Q: What surface of the target does the binder cover?

A: The target is a transcriptional regulator protein from Hyphomicrobiales. The starting nanobody covers its N-terminal loop and the adjoining helices, a mix of aromatic, aliphatic and acidic side chains. The structures are computed, so every binding effect is a prediction rather than a measurement.

Q: The target sequence is: MALETTRFDIQNYIKTHEDQTGYLDAVLEDGDPALIAAAIGDIARARGASQFAKDSGLSRETIYKVFRPGGNPTLDTIAKAVKVLGLRLSLAPASNSTKGPI

The starting nanobody, our first running best, is: DVQLVESGGGLVQPGGSLRLSCAASGFTRRPAVMGWFRQAPGKEREFIGAILTFNGRTFYAVSEWGRFTISRDNSKNTLYLQMNSLRPEDTAVYYCAAARHIHGTGPESFDYWGQGTLVTVSS

Backbone model:
């Protein structure tokens, strides 16, 4: 009847750069800092944690510690991580919880 | 006032097919994942599969490979579950669910739920 259950892991569904940036963009629309930290962690694992650490200048230990649900990365840590993705930190006016992007 | 409303449940003979719909409304921001669960009498809610809203990729519980297909109508914010080759053990209440972020496939990972639609597969 049923095949054996396979554990779900989001990293298997965000393997390309385009998927990774799209995933992060979708999480950023939500705006919850805990979700943003977790999403960067998911992306780090999808790219290979060792390689992501090398590219960002962060230790693997730091990546696992702060880029997870409930993590609280420093501004410097976030800036280093998103730079690997070809992104930079910026500020935009806050929106209400209405209508998402145009 | 997020709402997920399932429809399309009913009685079907073994070997038959059924398509369930889930109309989604009231989301101020697009959920990251939408999916289907089911609950047979006396059992826990079981994950069937889901679609990632940002790229449209689908994933399924291994046990339902090939019989069930999830799709989404981008223009109508409607999630579908196509079920083929139905068997009596597929009898259950089917739930539509959504989450802002997905950490796993258990019910506790989903934030929003529909009321469910009953599917009965019986001769």
């Amino acid at each position: 009847m049923a095949l054996e259950t396979t554990r779900f892991d989001i990293q298997n569904y965000i393997k390309t750069h385009e998927d990774q940036t799209g995933y992060l963009d979708a999480v950023l629309e939500d705006g919850d800092p805990a979700l943003i930290a977790a999403a960067i962690g998911d992306i780090a694992r999808a790219r290979g944690a060792s390689q992501f650490a090398k590219d960002s200048g962060l230790s693997r230990e730091t990546i696992y510690k702060v880029f997870r649900p409930g993590g609280n990365p420093t501004l410097d840590t976030i800036a280093k991580a998103v730079k690997v993705l070809g992104l930079r930190l910026s500020l935009a006016p806050a929106s209400n919880s209405t209508k998402g992007p145009i | 006032d997020v709402q997920l409303v399932e429809s399309g449940g009913g009685l079907v003979q073994p070997g038959g097919s059924l398509r369930l719909s889930c109309a989604a409304s009231g989301f101020t921001r697009r959920p990251a994942v939408m999916g289907w669960f089911r609950q047979a009498p006396g059992k826990e809610r079981e994950f069937i599969g889901a679609i990632l809203t940002f790229n449209g990729r689908t994933f399924y519980a291994v046990s339902e490979w090939g019989r069930f297909t999830i799709s989404r109508d981008n223009s109508k914010n409607t999630l579908y579950l196509q079920m083929n080759s139905l068997r009596p053990e597929d009898t259950a209440v089917y739930y539509c669910a959504a989450a802002r972020h997905i950490h796993g496939t258990g019910p506790e990972s989903f934030d929003y739920w529909g009321q469910g639609t009953l599917v009965t597969v019986s001769s």

Numbering is sequential along each chain, with no antibody scheme. What is the expected affinity change for L52D/R100Q?

A: A decrease. Originally, binder Leu52 in CDR2 rests against target Ile10 and Tyr13, and binder Arg100 in CDR3 forms a salt bridge with target Asp30. This design cannot be placed reliably. Putting a charge in a hydrophobic patch and removing a salt bridge could each be costly.

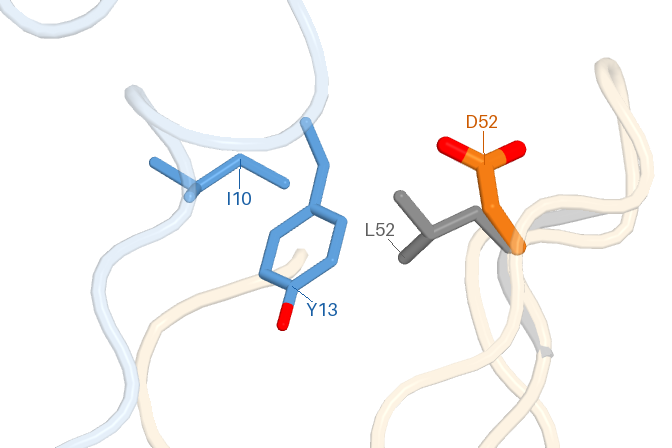
L52D laid onto the earlier pose, with the old side chain gray, the new one orange, and target Ile10 and Tyr13 blue. In every panel, a dashed line is a polar contact in that particular model; the discussion ignores those that don't recur across predictions.

Q: Is L52V likely to gain or lose affinity?

A: Likely neither. The shorter valine keeps target Tyr13 but loses Ile10, while binder Ala32 picks up target Tyr23, perhaps compensating. The start remains the running best.

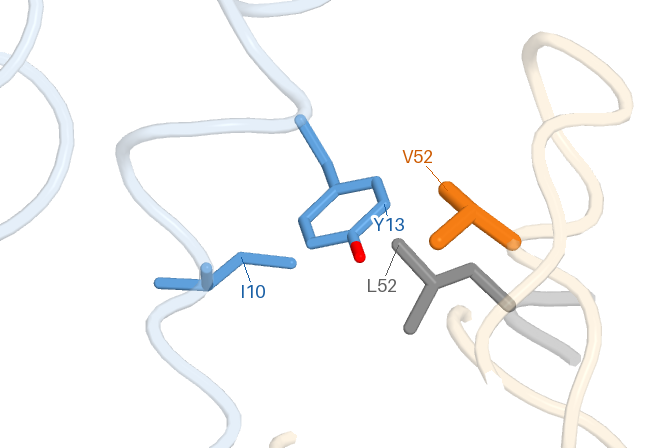
L52V beside target Ile10 and Tyr13.

Q: Would R57Y help or hurt the interaction?

A: Neither, by prediction, so it is dropped. Binder Arg57 in CDR2 lies against target Tyr13 and pairs with target Asp19. Tyrosine keeps only the ring contact in a shifted pose, suggesting that this salt bridge is dispensable here.

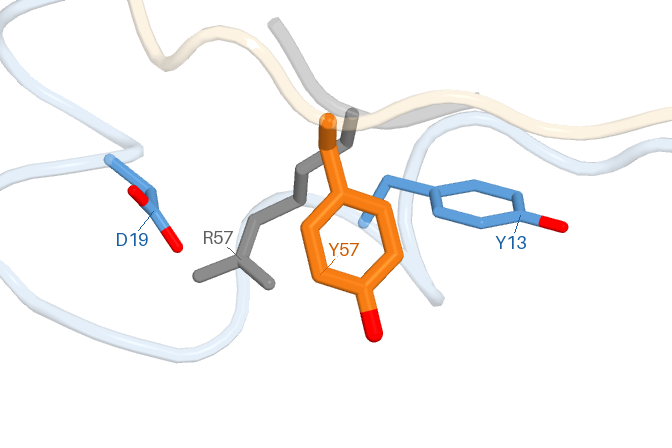
R57Y with target Tyr13 and Asp19.

Q: What affinity change is expected for H103R?

A: An increase, making this the running best. Binder His103 in CDR3 only grazes target Leu35, and arginine finds no lasting partner, so its own contacts do not explain the gain. The pose shifts, however, and target Glu29 trades a contact with binder Arg29 for a salt bridge with binder Arg30. The benefit may be indirect.

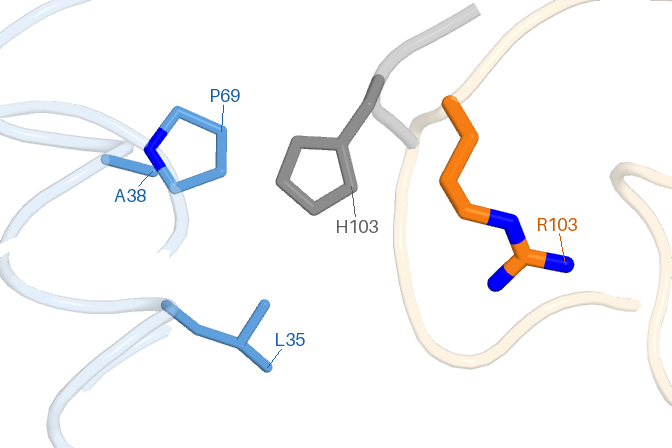
H103R with target Leu35, Ala38 and Pro69.

Q: Is T28H/F54V/F59L likely to gain or lose affinity?

A: Likely to lose it, and the changes are discarded. In CDR2, binder Phe54 covers target Ile14, Gly22, Tyr23 and Ala26, while binder Phe59 meets target Phe8 and Tyr13. Binder Thr28 in CDR1 has no stable contact. No dependable pose emerges afterward, plausibly because smaller side chains leave gaps, but no single change can be blamed.

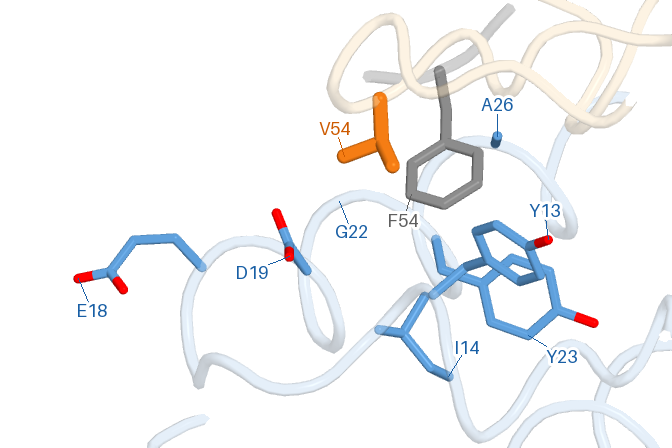
F54V with target residues including Ile14, Gly22, Tyr23 and Ala26.

Q: Would R29S help or hurt?

A: Neither, in the model, so the running best stands. Binder Arg29 in CDR1 hydrogen-bonds to the backbone of target Asp30, whereas serine touches target Glu29. The shifted pose may offset that loss: binder Arg100 adds target Asp32 and Leu35, and binder Thr105 bonds to the backbone of target Thr6.

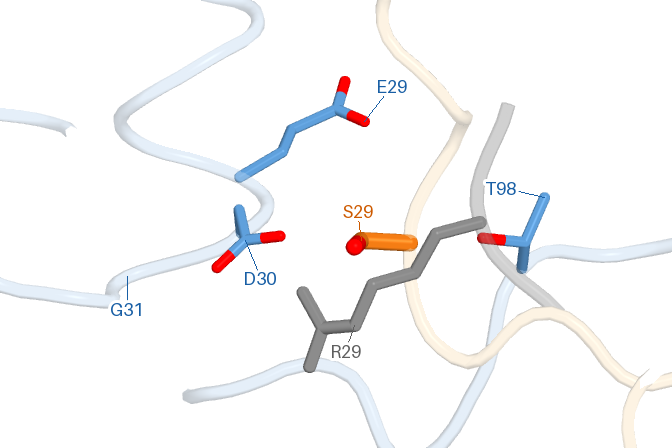
R29S near target Glu29, Asp30 and Gly31.

Q: What is the expected effect of F54I on affinity?

A: A decrease, so binder Phe54 stays. With isoleucine, the binding arrangement becomes uncertain. It is still hydrophobic, but probably cannot span target Ile14, Gly22, Tyr23 and Ala26 as a broad, flat ring does.

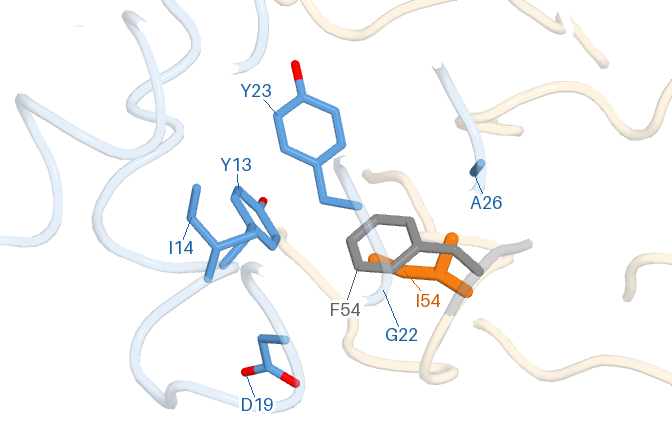
F54I among target Ile14, Gly22, Tyr23 and Ala26.

Q: Is I102V likely to gain or lose affinity?

A: Affinity probably holds, and the change is not kept. Either side chain at this CDR3 position reaches target Phe8, so the extra carbon seems to matter little. The pose moves, and binder Arg30 loses its salt bridge to target Glu29 without an evident net cost.

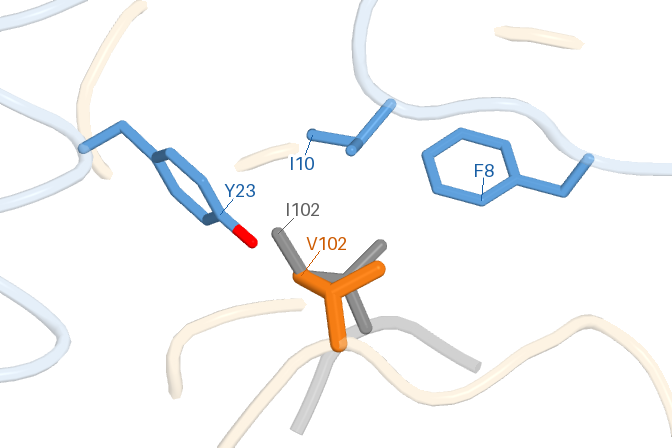
I102V with target Phe8, Ile10 and Tyr23.

Q: Would R29S/A32L help or hurt?

A: It is predicted to help, and both CDR1 changes enter the running best. Binder Ala32 has no consistent partner, but leucine reaches target Tyr23. Serine again swaps target Asp30 for Glu29. As the pose adjusts, binder Arg100 gains target Asp32 and binder Thr105 leaves target Phe8. Since R29S alone is neutral, leucine's added hydrophobic contact is the likelier cause.

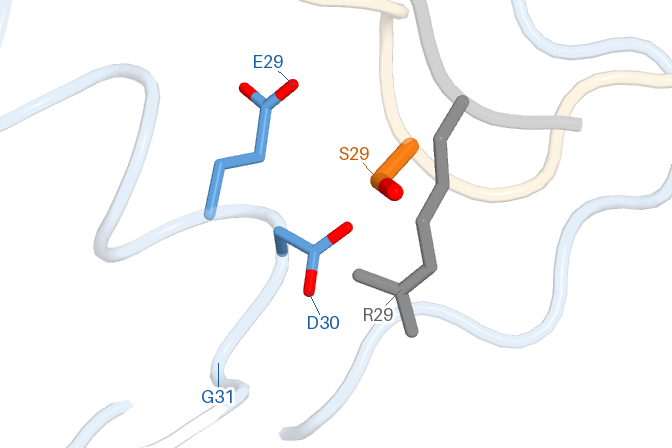
R29S beside target Glu29, Asp30 and Gly31.

Q: What affinity change is expected for L52V/T53N?

A: A decrease, so neither is kept. Valine retains leucine's contacts with target Phe8 and Tyr13. Binder Thr53 has no regular partner, and asparagine merely brushes the target's Ile102. Binder Arg30 and Phe54 even add contacts, so the interface offers no clear explanation.

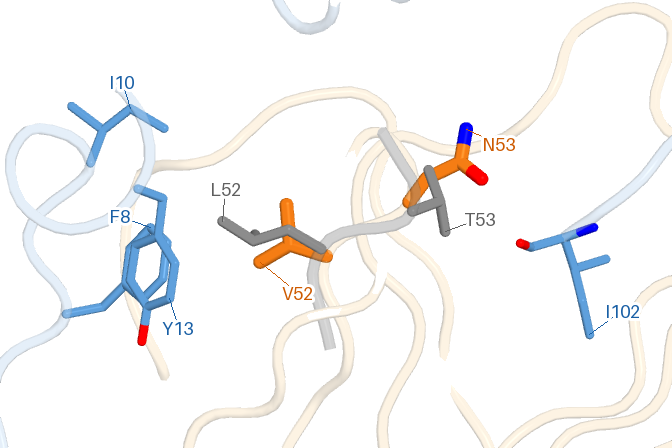
L52V/T53N with the target's Phe8, Ile10, Tyr13 and Ile102.

Q: Is F54L likely to gain or lose affinity?

A: Likely to lose it, so the ring stays. Leucine keeps target Tyr23 and adds Asp19, but gives up Ile14 and Gly22, again suggesting a poorer fit for an aliphatic side chain. Binder Arg30 also loses its bridge to target Glu29, while binder Arg103 pairs with target Asp42 but approaches the like-charged target Arg45.

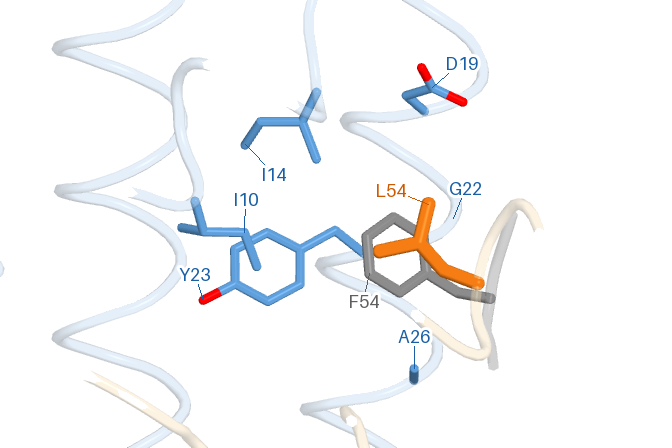
F54L with target Ile14, Asp19, Gly22 and Tyr23.

Q: Would R30F help or hurt?

A: Neither, as modelled, and the running best is unchanged. Binder Arg30 in CDR1 bridges to target Asp25 and Glu29. Phenylalanine leans on target Pro101 instead, and binder Ser29 loses target Glu29. The new nonpolar contact may balance the lost charge pairs.

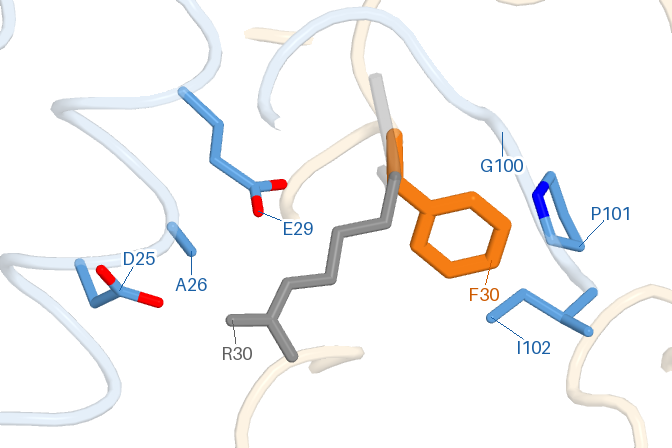
R30F with target Asp25, Glu29 and Pro101.

Q: What is the expected affinity change for R57K/F59L/T105V?

A: An increase, and all three are carried forward. Binder Lys57 preserves the contact with target Tyr13 and the bridge to Asp19, and binder Leu59 still meets target Phe8 and Tyr13. In CDR3, binder Val105 replaces threonine's hydrogen bond to the target Thr6 backbone with packing against target Thr6 and Phe8. That may contribute, but none of the changes is tested alone.

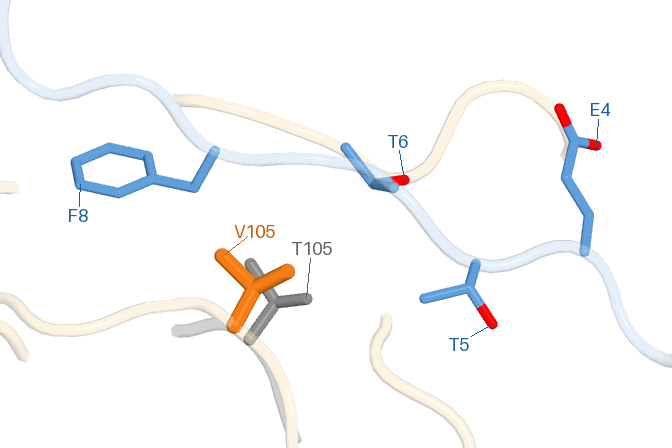
T105V alongside target Thr6 and Phe8.

Q: Is F27V/N55F likely to gain or lose affinity?

A: Likely to lose a great deal, so both are dropped. Binder Asn55 in CDR2 hydrogen-bonds to target Asp19 and the target Tyr13 backbone. Phenylalanine can form neither bond and simply sits against the acid, a plausible cause. Binder position 27 in CDR1 has no lasting target contact either way, though changing it could disturb the loop.

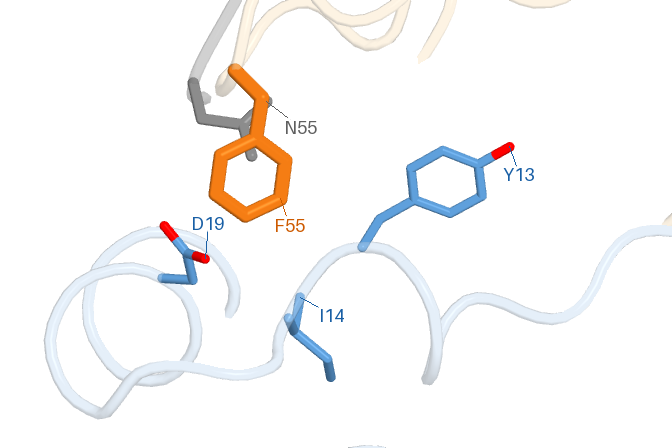
N55F with target Tyr13, Ile14 and Asp19.

Q: Would I102T help or hurt?

A: It is predicted to help, and becomes the running best. Threonine keeps isoleucine's contacts with target Phe8 and Ile10, and also touches and hydrogen-bonds to target Tyr23. Its methyl and hydroxyl seem to suit a hydrophobic site with a polar partner. Elsewhere, binder Leu52 gains target Ile10, binder Arg103 bridges to target Asp42, and binder His101 leaves target Leu35.

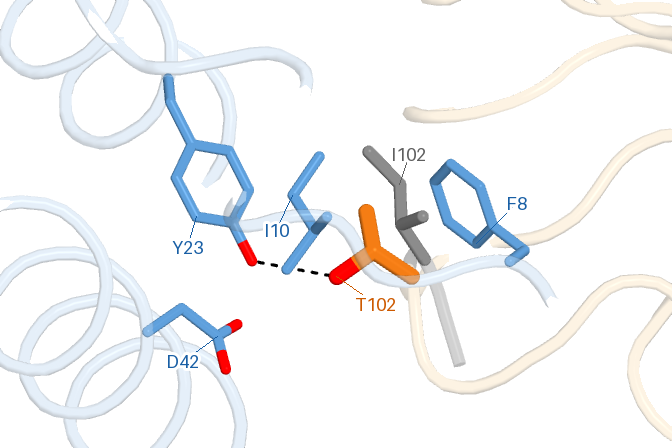
I102T with target Phe8, Ile10, Tyr23 and Asp42.

Q: What affinity change is expected for L52V on this running best?

A: A large decrease, so binder Leu52 stays. Valine holds target Phe8 and Tyr13 but misses Ile10. The losses spread: binder Thr102 also leaves target Ile10, binder Leu32 leaves target Val27, and binder Asn55 loses its bond to target Asp19. The same change is neutral in the starting design, so the interface may now fit more closely and depend on leucine's reach.

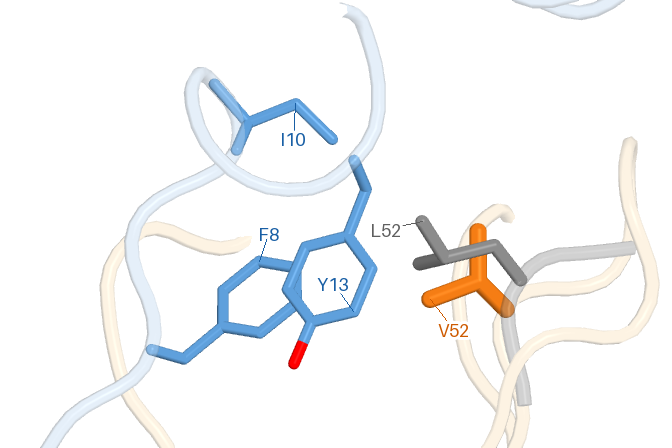
L52V with target Phe8, Ile10 and Tyr13.

Q: Is T102Y likely to gain or lose affinity?

A: Likely to lose it, and it is not kept. Tyrosine still contacts target Phe8 and Ile10 and bonds to the Phe8 backbone, but loses target Tyr23. Its bulk probably drives the accompanying pose shift. New contacts form, including binder Phe47 with target Phe8, but binder Leu32, Phe54 and Arg100 lose target Val27, Ile10 and Asp32, respectively.

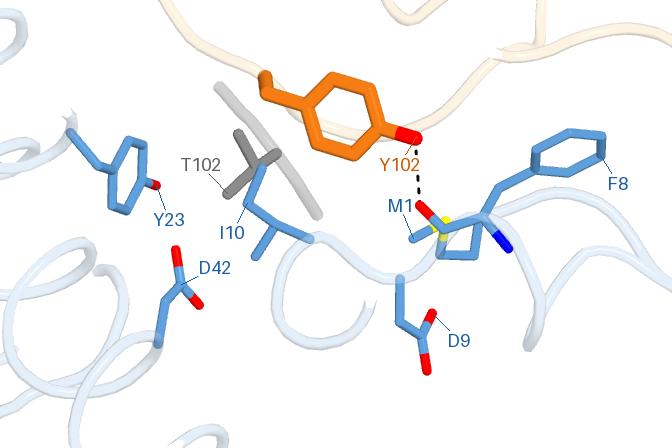
T102Y near target Phe8, Ile10 and Tyr23.

Q: Would R100D help or hurt?

A: It is predicted to hurt badly, so binder Arg100 stays. Arginine bridges to target Asp30 and Asp32 and lies along target Leu35. Aspartate only skims target Asp30 and Leu35, and is probably repelled by this acidic patch. Binder Thr102 also loses its packing against target Tyr23.

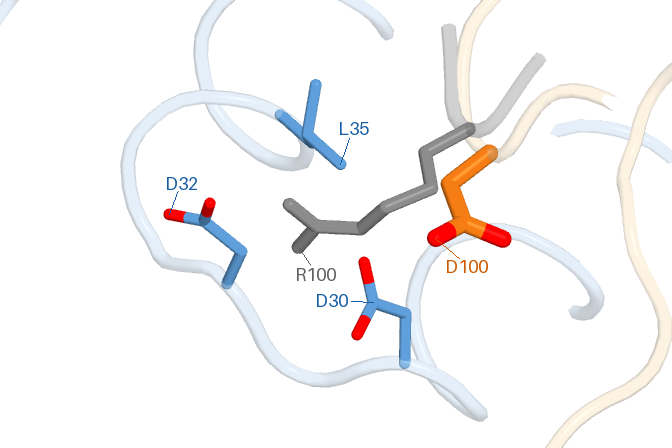
R100D with target Asp30, Asp32 and Leu35.

Q: What is the expected affinity change for T102L?

A: A large decrease, so threonine stays. Leucine retains only target Phe8, losing target Ile10 and Tyr23. In the shifted pose, binder His101 bonds to target Tyr23 and touches Leu35, while binder Leu32 loses target Val27. Shape may matter alongside the hydroxyl, since threonine, isoleucine and valine all branch next to the backbone and leucine does not.

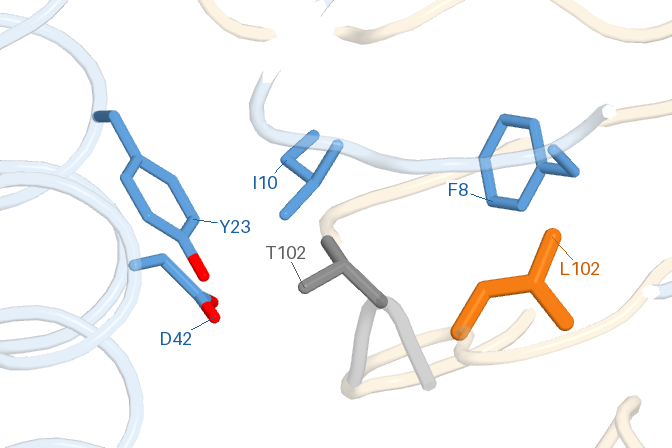
T102L with target Phe8, Ile10 and Tyr23.

Q: Which design is best overall?

A: The one carrying R29S/A32L/R57K/F59L/I102T/H103R/T105V. It is predicted to bind far better than the start, with a confidently modelled interface.

Its sequence is: DVQLVESGGGLVQPGGSLRLSCAASGFTSRPLVMGWFRQAPGKEREFIGAILTFNGKTLYAVSEWGRFTISRDNSKNTLYLQMNSLRPEDTAVYYCAAARHTRGVGPESFDYWGQGTLVTVSS

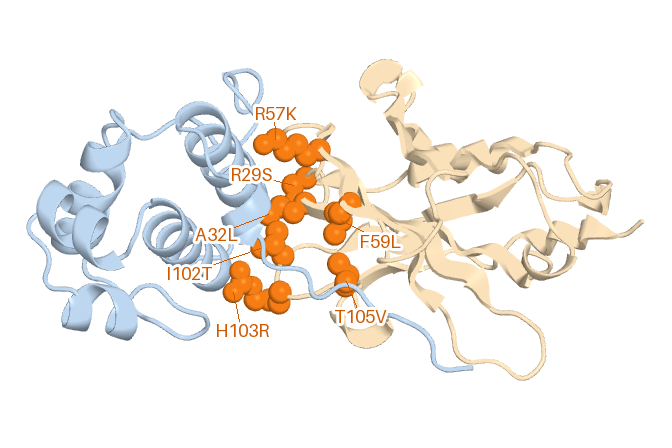
The whole final complex, with the target pale blue, the binder pale orange and side chains that differ from the start as orange spheres.

Q: What does this target want from a binder?

A: The predictions favor close hydrophobic cover of target Phe8, Ile10, Tyr13, Ile14 and Tyr23. On the binder, that means a phenylalanine ring at 54 and leucine's reach at 52 and probably 32. Binder Leu59 and Val105 extend the cover, though their separate value is unknown.

They also favor matched polar groups: binder Asn55 for target Asp19 and the Tyr13 backbone, the small, branched binder Thr102 for target Tyr23, and the positive binder Arg100 for target Asp30 and Asp32. Arginine is preferred to histidine at binder position 103, where it ends up paired with target Asp42. Binder positions 29, 30 and 57 appear more forgiving.

The predictions argue against aliphatic replacements at binder position 54, an acid at 100, leucine or tyrosine at 102, and probably a nonpolar ring at 55. They also disfavor shortening binder Leu52 once the surrounding contacts are in place, even though the starting design tolerates it.